Mutational analysis of a minibinder against a bacterial DUF4242 domain-containing protein

The binder covered a surface formed by two target helices, the neighboring loops and the edges of nearby strands. Much of this surface was nonpolar, with polar and acidic side chains around its rim. The binder, 66 residues long, met it with its second and third helices.

Target sequence: MPQFVIEREMPGAGKLGPEELKGASQGSCNVLRELGPEIQWVHSYVTDDKIYCVYRAPSEELIRKHAVTAGFPANSIAQVRATIDPTTAE

Starting binder sequence: SLAYLNLIIRLIESSDSDTELKRYGATLHEILEAAEREGDEGVKRRTYEAFSAILRALGRIAAENQ

A model of the two together, with the target as the first chain:
């Protein structure tokens, strides 16, 4: 299944507390349940003013539908072509 | 417009409804598309702030439902 990295502009994201992050996560999970098992949230990285999300989905279209339905921006959606780490150098 | 966005943000911040927040999110996507076409950087920036307000409102609703 294709994997995607989504960049979301979220001013002040890095200042969100655990309860706020929990609520956002619950909102995303509710929408994922509505959309069905074809779209899967892997994890996200929260930075000062952006959230980078990793999803598995059959298409970019379903990822944009999740964003609209959940009320999240999707500034860019990039399909993952490869994953590399220090072991790739070996 | 900025005045319209400021109103939406106030409505987001006072909302107790996941359904309302989804509707505001859809409106923000429309505003963002228009701002992109027009090159209105002020409206674009304020729209992203409104998306962050949705995130905070979801956190508030989750805390109230504990």
């Amino acid at each position: 299944m294709p994997q995607f990295v989504i960049e979301r502009e979220m001013p002040g994201a890095g200042k969100l507390g655990p309860e706020e992050l929990k609520g956002a996560s619950q909102g995303s999970c509710n929408v994922l349940r509505e959309l069905g098992p074809e779209i899967q949230w892997v994890h996200s990285y929260v930075t000062d003013d952006k959230i980078y999300c990793v999803y598995r989905a059959p298409s970019e279209e379903l990822i944009r539908k999740h964003a609209v339905t959940a009320g999240f921006p999707a500034n860019s959606i990039a399909q993952v072509r490869a994953t590399i780490d220090p072991t790739t150098a070996e | 417009s900025l005045a319209y966005l400021n109103l939406i943000i106030r409505l987001i911040e006072s909302s107790d409804s996941d359904t309302e927040l989804k509707r505001y999110g859809a409106t923000l996507h429309e505003i963002l598309e228009a701002a992109e076409r027009e090159g209105d950087e002020g409206v674009k920036r304020r729209t992203y702030e409104a998306f962050s307000a949705i995130l905070r409102a979801l956190g508030r609703i989750a805390a109230e439902n504990q």

All structures and binding changes came from computational modelling, and none was measured. Each round mutated the baseline, meaning the best design so far, and was compared with it.

In round 1, the binder carrying Tyr48→His/Phe51→Val/Ile54→Arg/Leu58→Ala was predicted to bind far less favorably than the starting design. On helix 3, Tyr48 had lain against target Glu9, Pro11, Pro73 and Asn75, Phe51 against Gly71, Phe72 and Pro73, and Leu58 against Ala24 and Phe72. Shrinking all three while charging the peripheral position 54 probably removed too much nonpolar surface, but the variant could not be placed reliably.

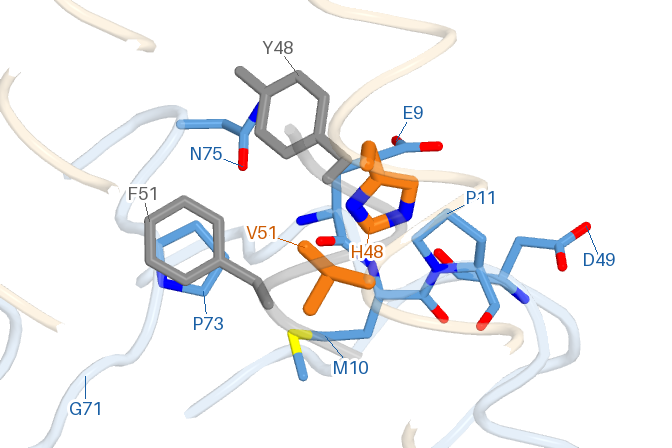
Tyr48→His and Phe51→Val overlaid on the earlier pose near target Glu9, Pro11, Pro73 and Asn75, with old side chains gray, new ones orange and target residues blue. The close-ups each come from a single predicted structure, whose polar contacts are dashed; the description keeps to bonds found in a majority of the models.

In round 2, His29→Tyr/Ile54→Arg/Arg56→Lys/Gly59→Asn strongly disfavored predicted binding. His29, on helix 2, had touched target Val68 and hydrogen-bonded to the Phe72 backbone, whereas the other three positions only grazed the target. Tyrosine may have been too long for that bond, although no dependable pose emerged to confirm this.

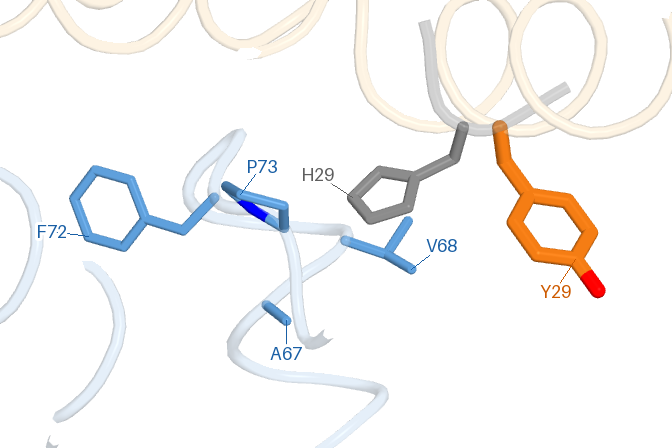
His29→Tyr overlaid on the earlier pose near target Ala67, Val68 and Phe72.

In round 3, Leu58→Tyr produced tighter predicted binding. Leucine had rested on target Ala24 and Phe72. Tyrosine kept Phe72, reached Gly27 and Ala70, and hydrogen-bonded to the Ala70 backbone, while binder Arg56 gained contact with target Leu16. Small target residues apparently left room for a flat ring with a polar tip. This variant became the baseline.

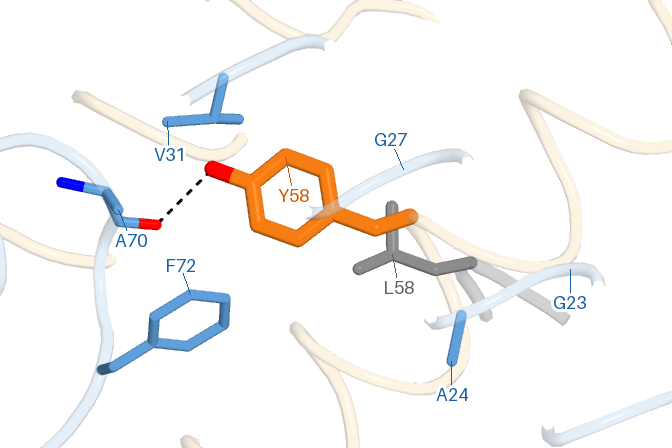
Leu58→Tyr among target Ala24, Gly27, Ala70 and Phe72.

In round 4, the binder carrying Phe51→Tyr was computed to bind comparably to the baseline and was not kept. The ring still covered target Gly71, Phe72 and Pro73, but its hydroxyl found no partner, and binder His29 lost its hydrogen bonds to the Ala67 and Phe72 backbone.

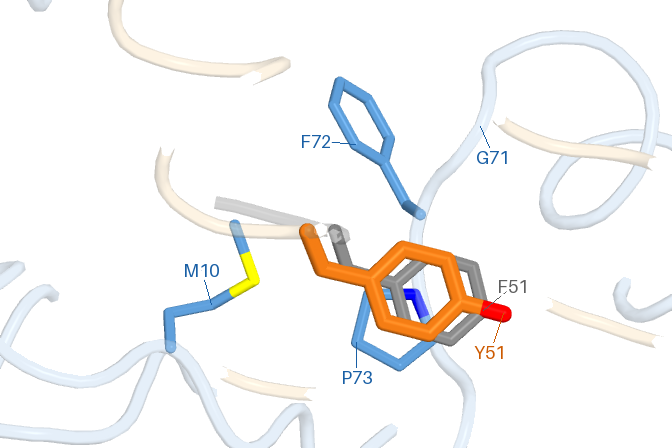
Phe51→Tyr beside target Gly71, Phe72 and Pro73.

In round 5, Glu49→Lys/Leu55→Val disfavored modelled binding. Position 49 stayed against target Pro11 despite the charge reversal. Val55 retained Met10 and Phe72 but exchanged Ala24 for Leu16, which binder Arg56 no longer contacted. The shorter valine may have filled this hydrophobic patch less well, though neither mutation was tested alone.

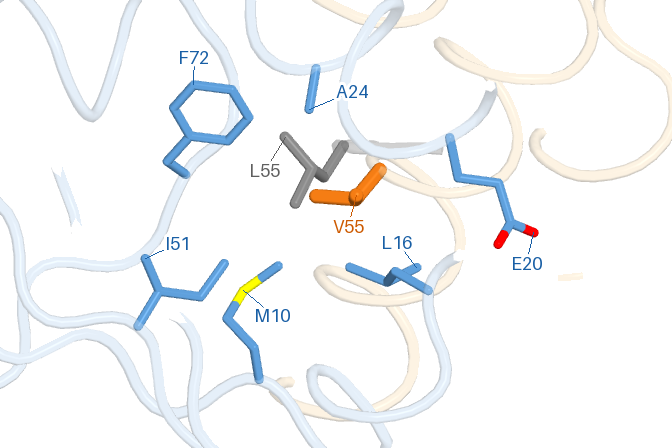
Leu55→Val near target Met10, Leu16, Ala24 and Phe72.

In round 6, Leu11→Arg/Gly42→Ala gave tighter predicted binding and was carried forward. Neither position, on helices 1 and 3 respectively, touched the target consistently before or after, so contacts did not explain the gain. Alanine favors helices more than glycine does and may have steadied the fold.

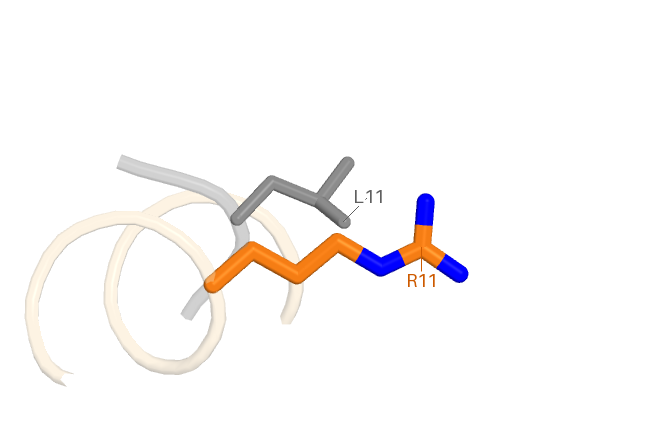
Leu11→Arg, with no target residue close enough to be drawn.

In round 7, the binder carrying Ala26→Lys was predicted to bind about as well as the baseline, which was retained. Like alanine, the lysine only brushed target Val68 from helix 2, so its extra length apparently added little.

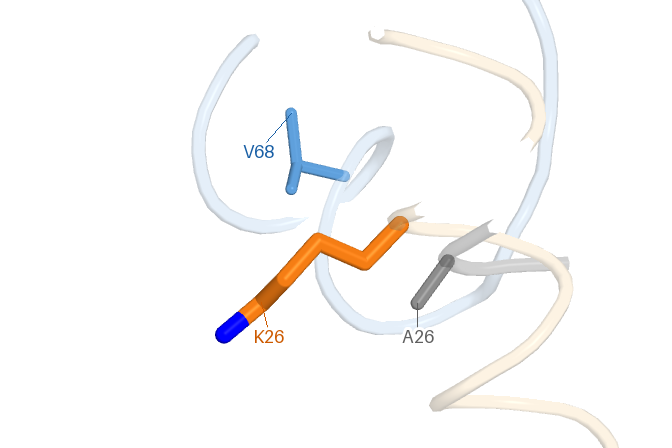
Ala26→Lys near target Val68.

In round 8, Asp18→Glu/Lys22→Arg/Ala26→Lys/Glu36→Lys, all on helix 2, favored computed binding and set a new baseline. Aspartate had scarcely reached target Asn30, whereas the longer Glu18 lay against it and formed a hydrogen bond. Arg22 preserved the salt bridge to target Glu34, Lys26 now settled on Val68, and Lys36 made no lasting contact. Binder Tyr58 also gained contact with Ala24 and Gly27. Better reach along the rim plausibly helped, but no single mutation could be credited.

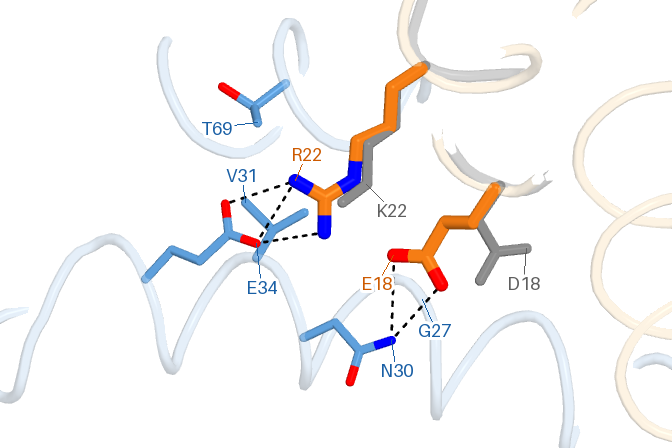
Lys22→Arg and Asp18→Glu near target Asn30 and Glu34.

In round 9, Glu18→Met/Tyr58→Ala produced looser predicted binding. Methionine gave up the hydrogen bond to target Asn30 and merely grazed Gly27. Alanine lost the bond to Ala70 and the contacts with Gly27 and Phe72, barely reaching Gly23 and Ala24. Either loss could have contributed.

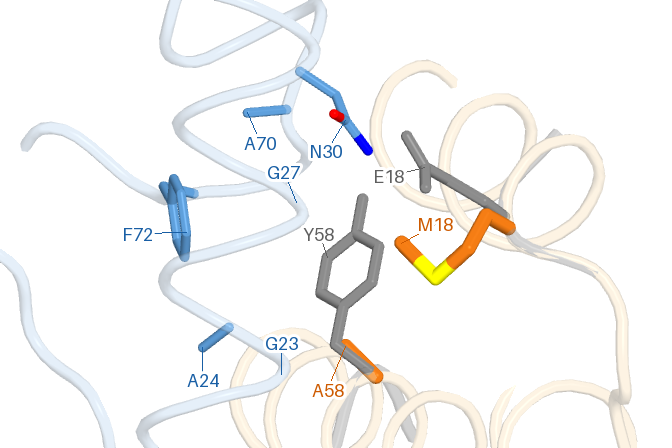
Tyr58→Ala and Glu18→Met near target Ala24, Gly27, Asn30, Ala70 and Phe72.

In round 10, the binder carrying Arg22→Glu/Lys26→Phe/Phe51→Trp/Tyr58→Gln bound far less favorably than the baseline in the model. Glu22 replaced the salt bridge with a like charge beside target Glu34, Gln58 made only faint contact, and binder Glu18 came away from Asn30. Phe26 stayed on Val68, and Trp51 reached Met10 and hydrogen-bonded to the Gly71 backbone. Repulsion and the missing tyrosine probably outweighed anything the new rings offered.

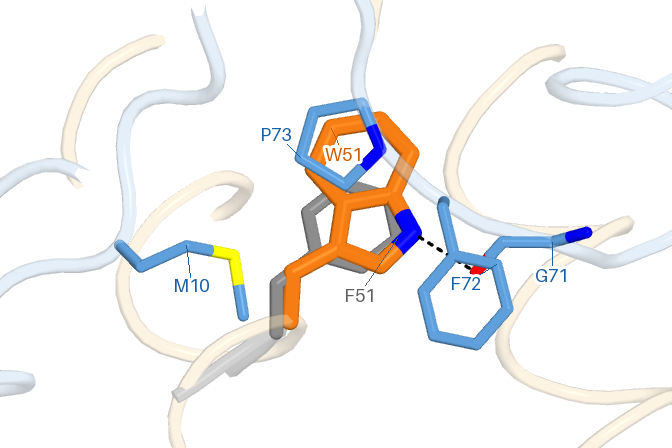
Phe51→Trp beside target Met10, Gly71, Phe72 and Pro73.

In round 11, Tyr58→Met alone disfavored predicted binding. Methionine only skimmed target Gly23 and Ala70, without the backbone hydrogen bond or the broad coverage of the ring, and binder Glu18 sat less closely against Asn30. Hydrophobic length alone therefore seemed insufficient here.

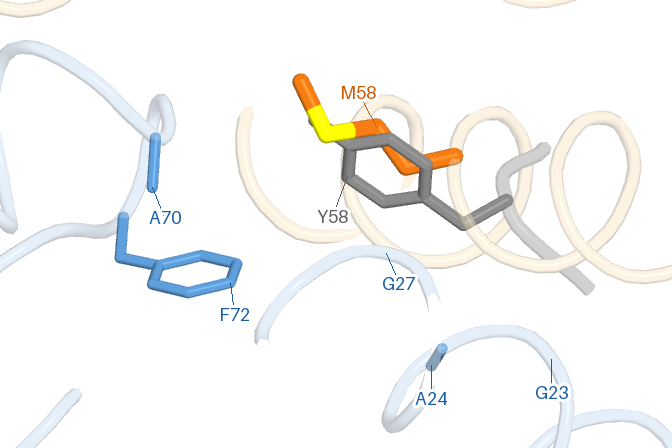
Tyr58→Met near target Gly23, Ala70 and Phe72.

In round 12, Ser52→His on helix 3 gave looser modelled binding. Histidine kept serine's hydrogen bond to the target Pro11 backbone and added contacts with Met10, Gly12 and Leu16. However, binder Glu49 lost Pro11 and Leu55 lost Leu16, suggesting that the bulkier residue displaced its neighbors from the loop.

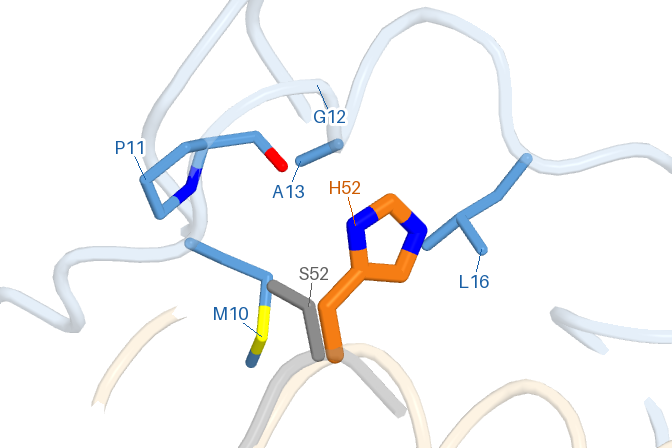
Ser52→His beside target Met10, Pro11, Gly12 and Leu16.

In round 13, the binder carrying Tyr48→Asn/Ile54→Leu was predicted to bind far less favorably than the baseline. Asparagine hydrogen-bonded to target Glu9 and still touched Pro11, but lost Pro73 and the bond to Asn75. Leu54 made firmer contact with Gly71, while binder Leu55 slipped off Phe72 and Tyr58 off Ala24. Losing the ring that spanned both prolines was the likelier cause, although it was not isolated.

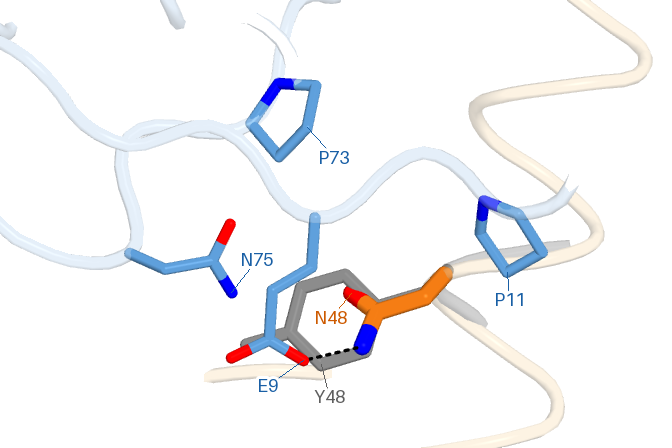
Tyr48→Asn near target Glu9, Pro11, Pro73 and Asn75.

In round 14, Lys26→Ile/Phe51→Val/Leu55→Val/Gly59→Lys strongly disfavored computed binding, and the variant had no trustworthy placement. The valines shortened two side chains that had met target Phe72, Ile26 replaced the lysine on Val68, and Lys59 added bulk where glycine had lain near Glu19, Glu20, Gly23 and Ala24. Underfilling the nonpolar center was a plausible explanation.

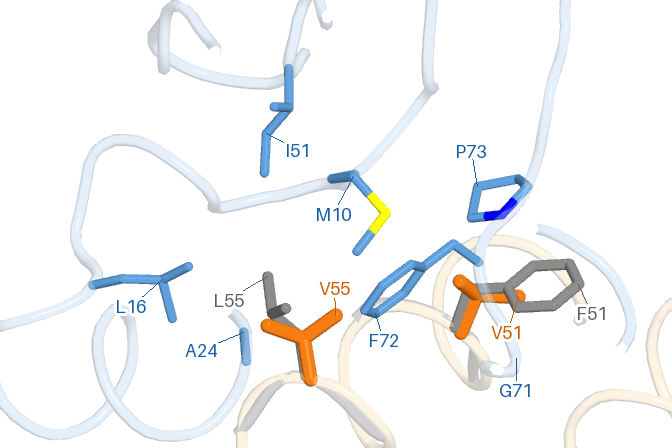
Leu55→Val and Phe51→Val overlaid on the earlier pose near target Met10, Leu16, Phe72 and Pro73.

In round 15, Arg22→Ala/Phe51→Met produced looser predicted binding. Alanine abolished the salt bridge to target Glu34 and only brushed Thr69. Methionine held Phe72 and Pro73 but not Gly71, and binder Glu18 and Tyr58 each lost some packing. The missing charge and the missing ring may both have mattered.

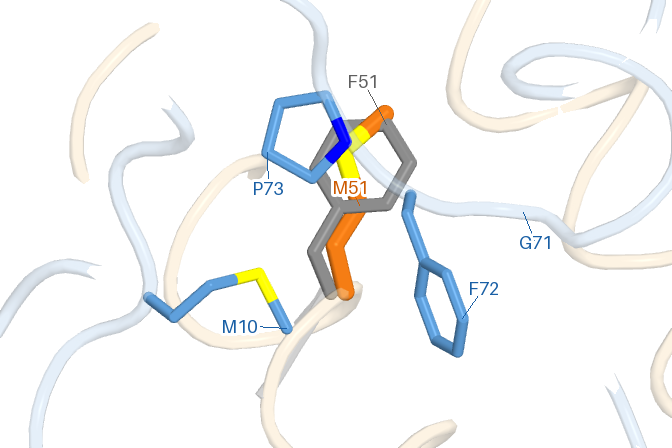
Phe51→Met beside target Gly71, Phe72 and Pro73.

In round 16, the binder carrying Lys26→Ala/His29→Asn/Tyr58→Met/Ala63→Leu was computed to bind far less favorably than the baseline. Asn29 kept the hydrogen bond to the target Phe72 backbone but lost the one to Ala67, and neither it nor Ala26 sat firmly on Val68. Met58 rested only on Gly23, and Leu63 made no steady contact. The drop exceeded that for Tyr58→Met alone, suggesting an added cost from uncovering Val68.

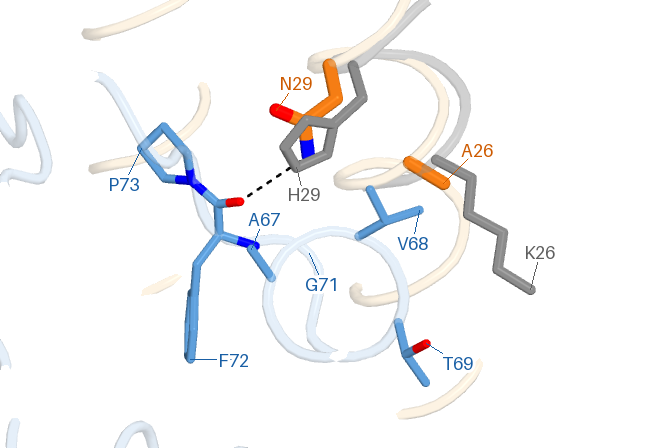
His29→Asn and Lys26→Ala near target Ala67, Val68 and Phe72.

The best design overall was that of round 8, which carried Leu11→Arg/Asp18→Glu/Lys22→Arg/Ala26→Lys/Glu36→Lys/Gly42→Ala/Leu58→Tyr. It was predicted to bind far better than the starting design, with a confidently modelled interface.

Final binder sequence: SLAYLNLIIRRIESSDSETELRRYGKTLHEILEAAKREGDEAVKRRTYEAFSAILRAYGRIAAENQ

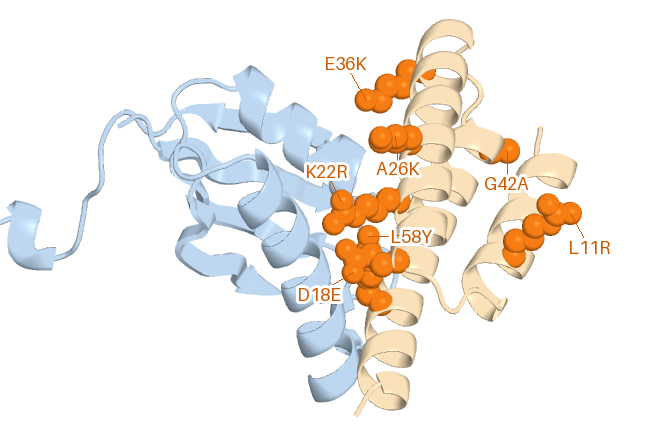
The final complex, with the target pale blue, the binder pale orange and side chains that differ from the start as orange spheres.

Overall, the predictions favored large side chains on binder helix 3 covering the nonpolar surface around target Phe72. These were tyrosine at 48 across Pro11 and Pro73, phenylalanine or tyrosine at 51, leucine at 55, and tyrosine at 58 bonding to the Ala70 backbone, with a small serine at 52 beside Pro11. On helix 2 they favored histidine at 29 against the target backbone, glutamate at 18 for Asn30, a positive charge at 22 for Glu34, and lysine at 26 on Val68.

The predictions argued against methionine at binder position 58 and the bulk of histidine at 52. Less certainly, because these mutations came in groups, they also argued against shrinking positions 48, 51 or 55, replacing His29, or placing an acidic residue opposite target Glu34.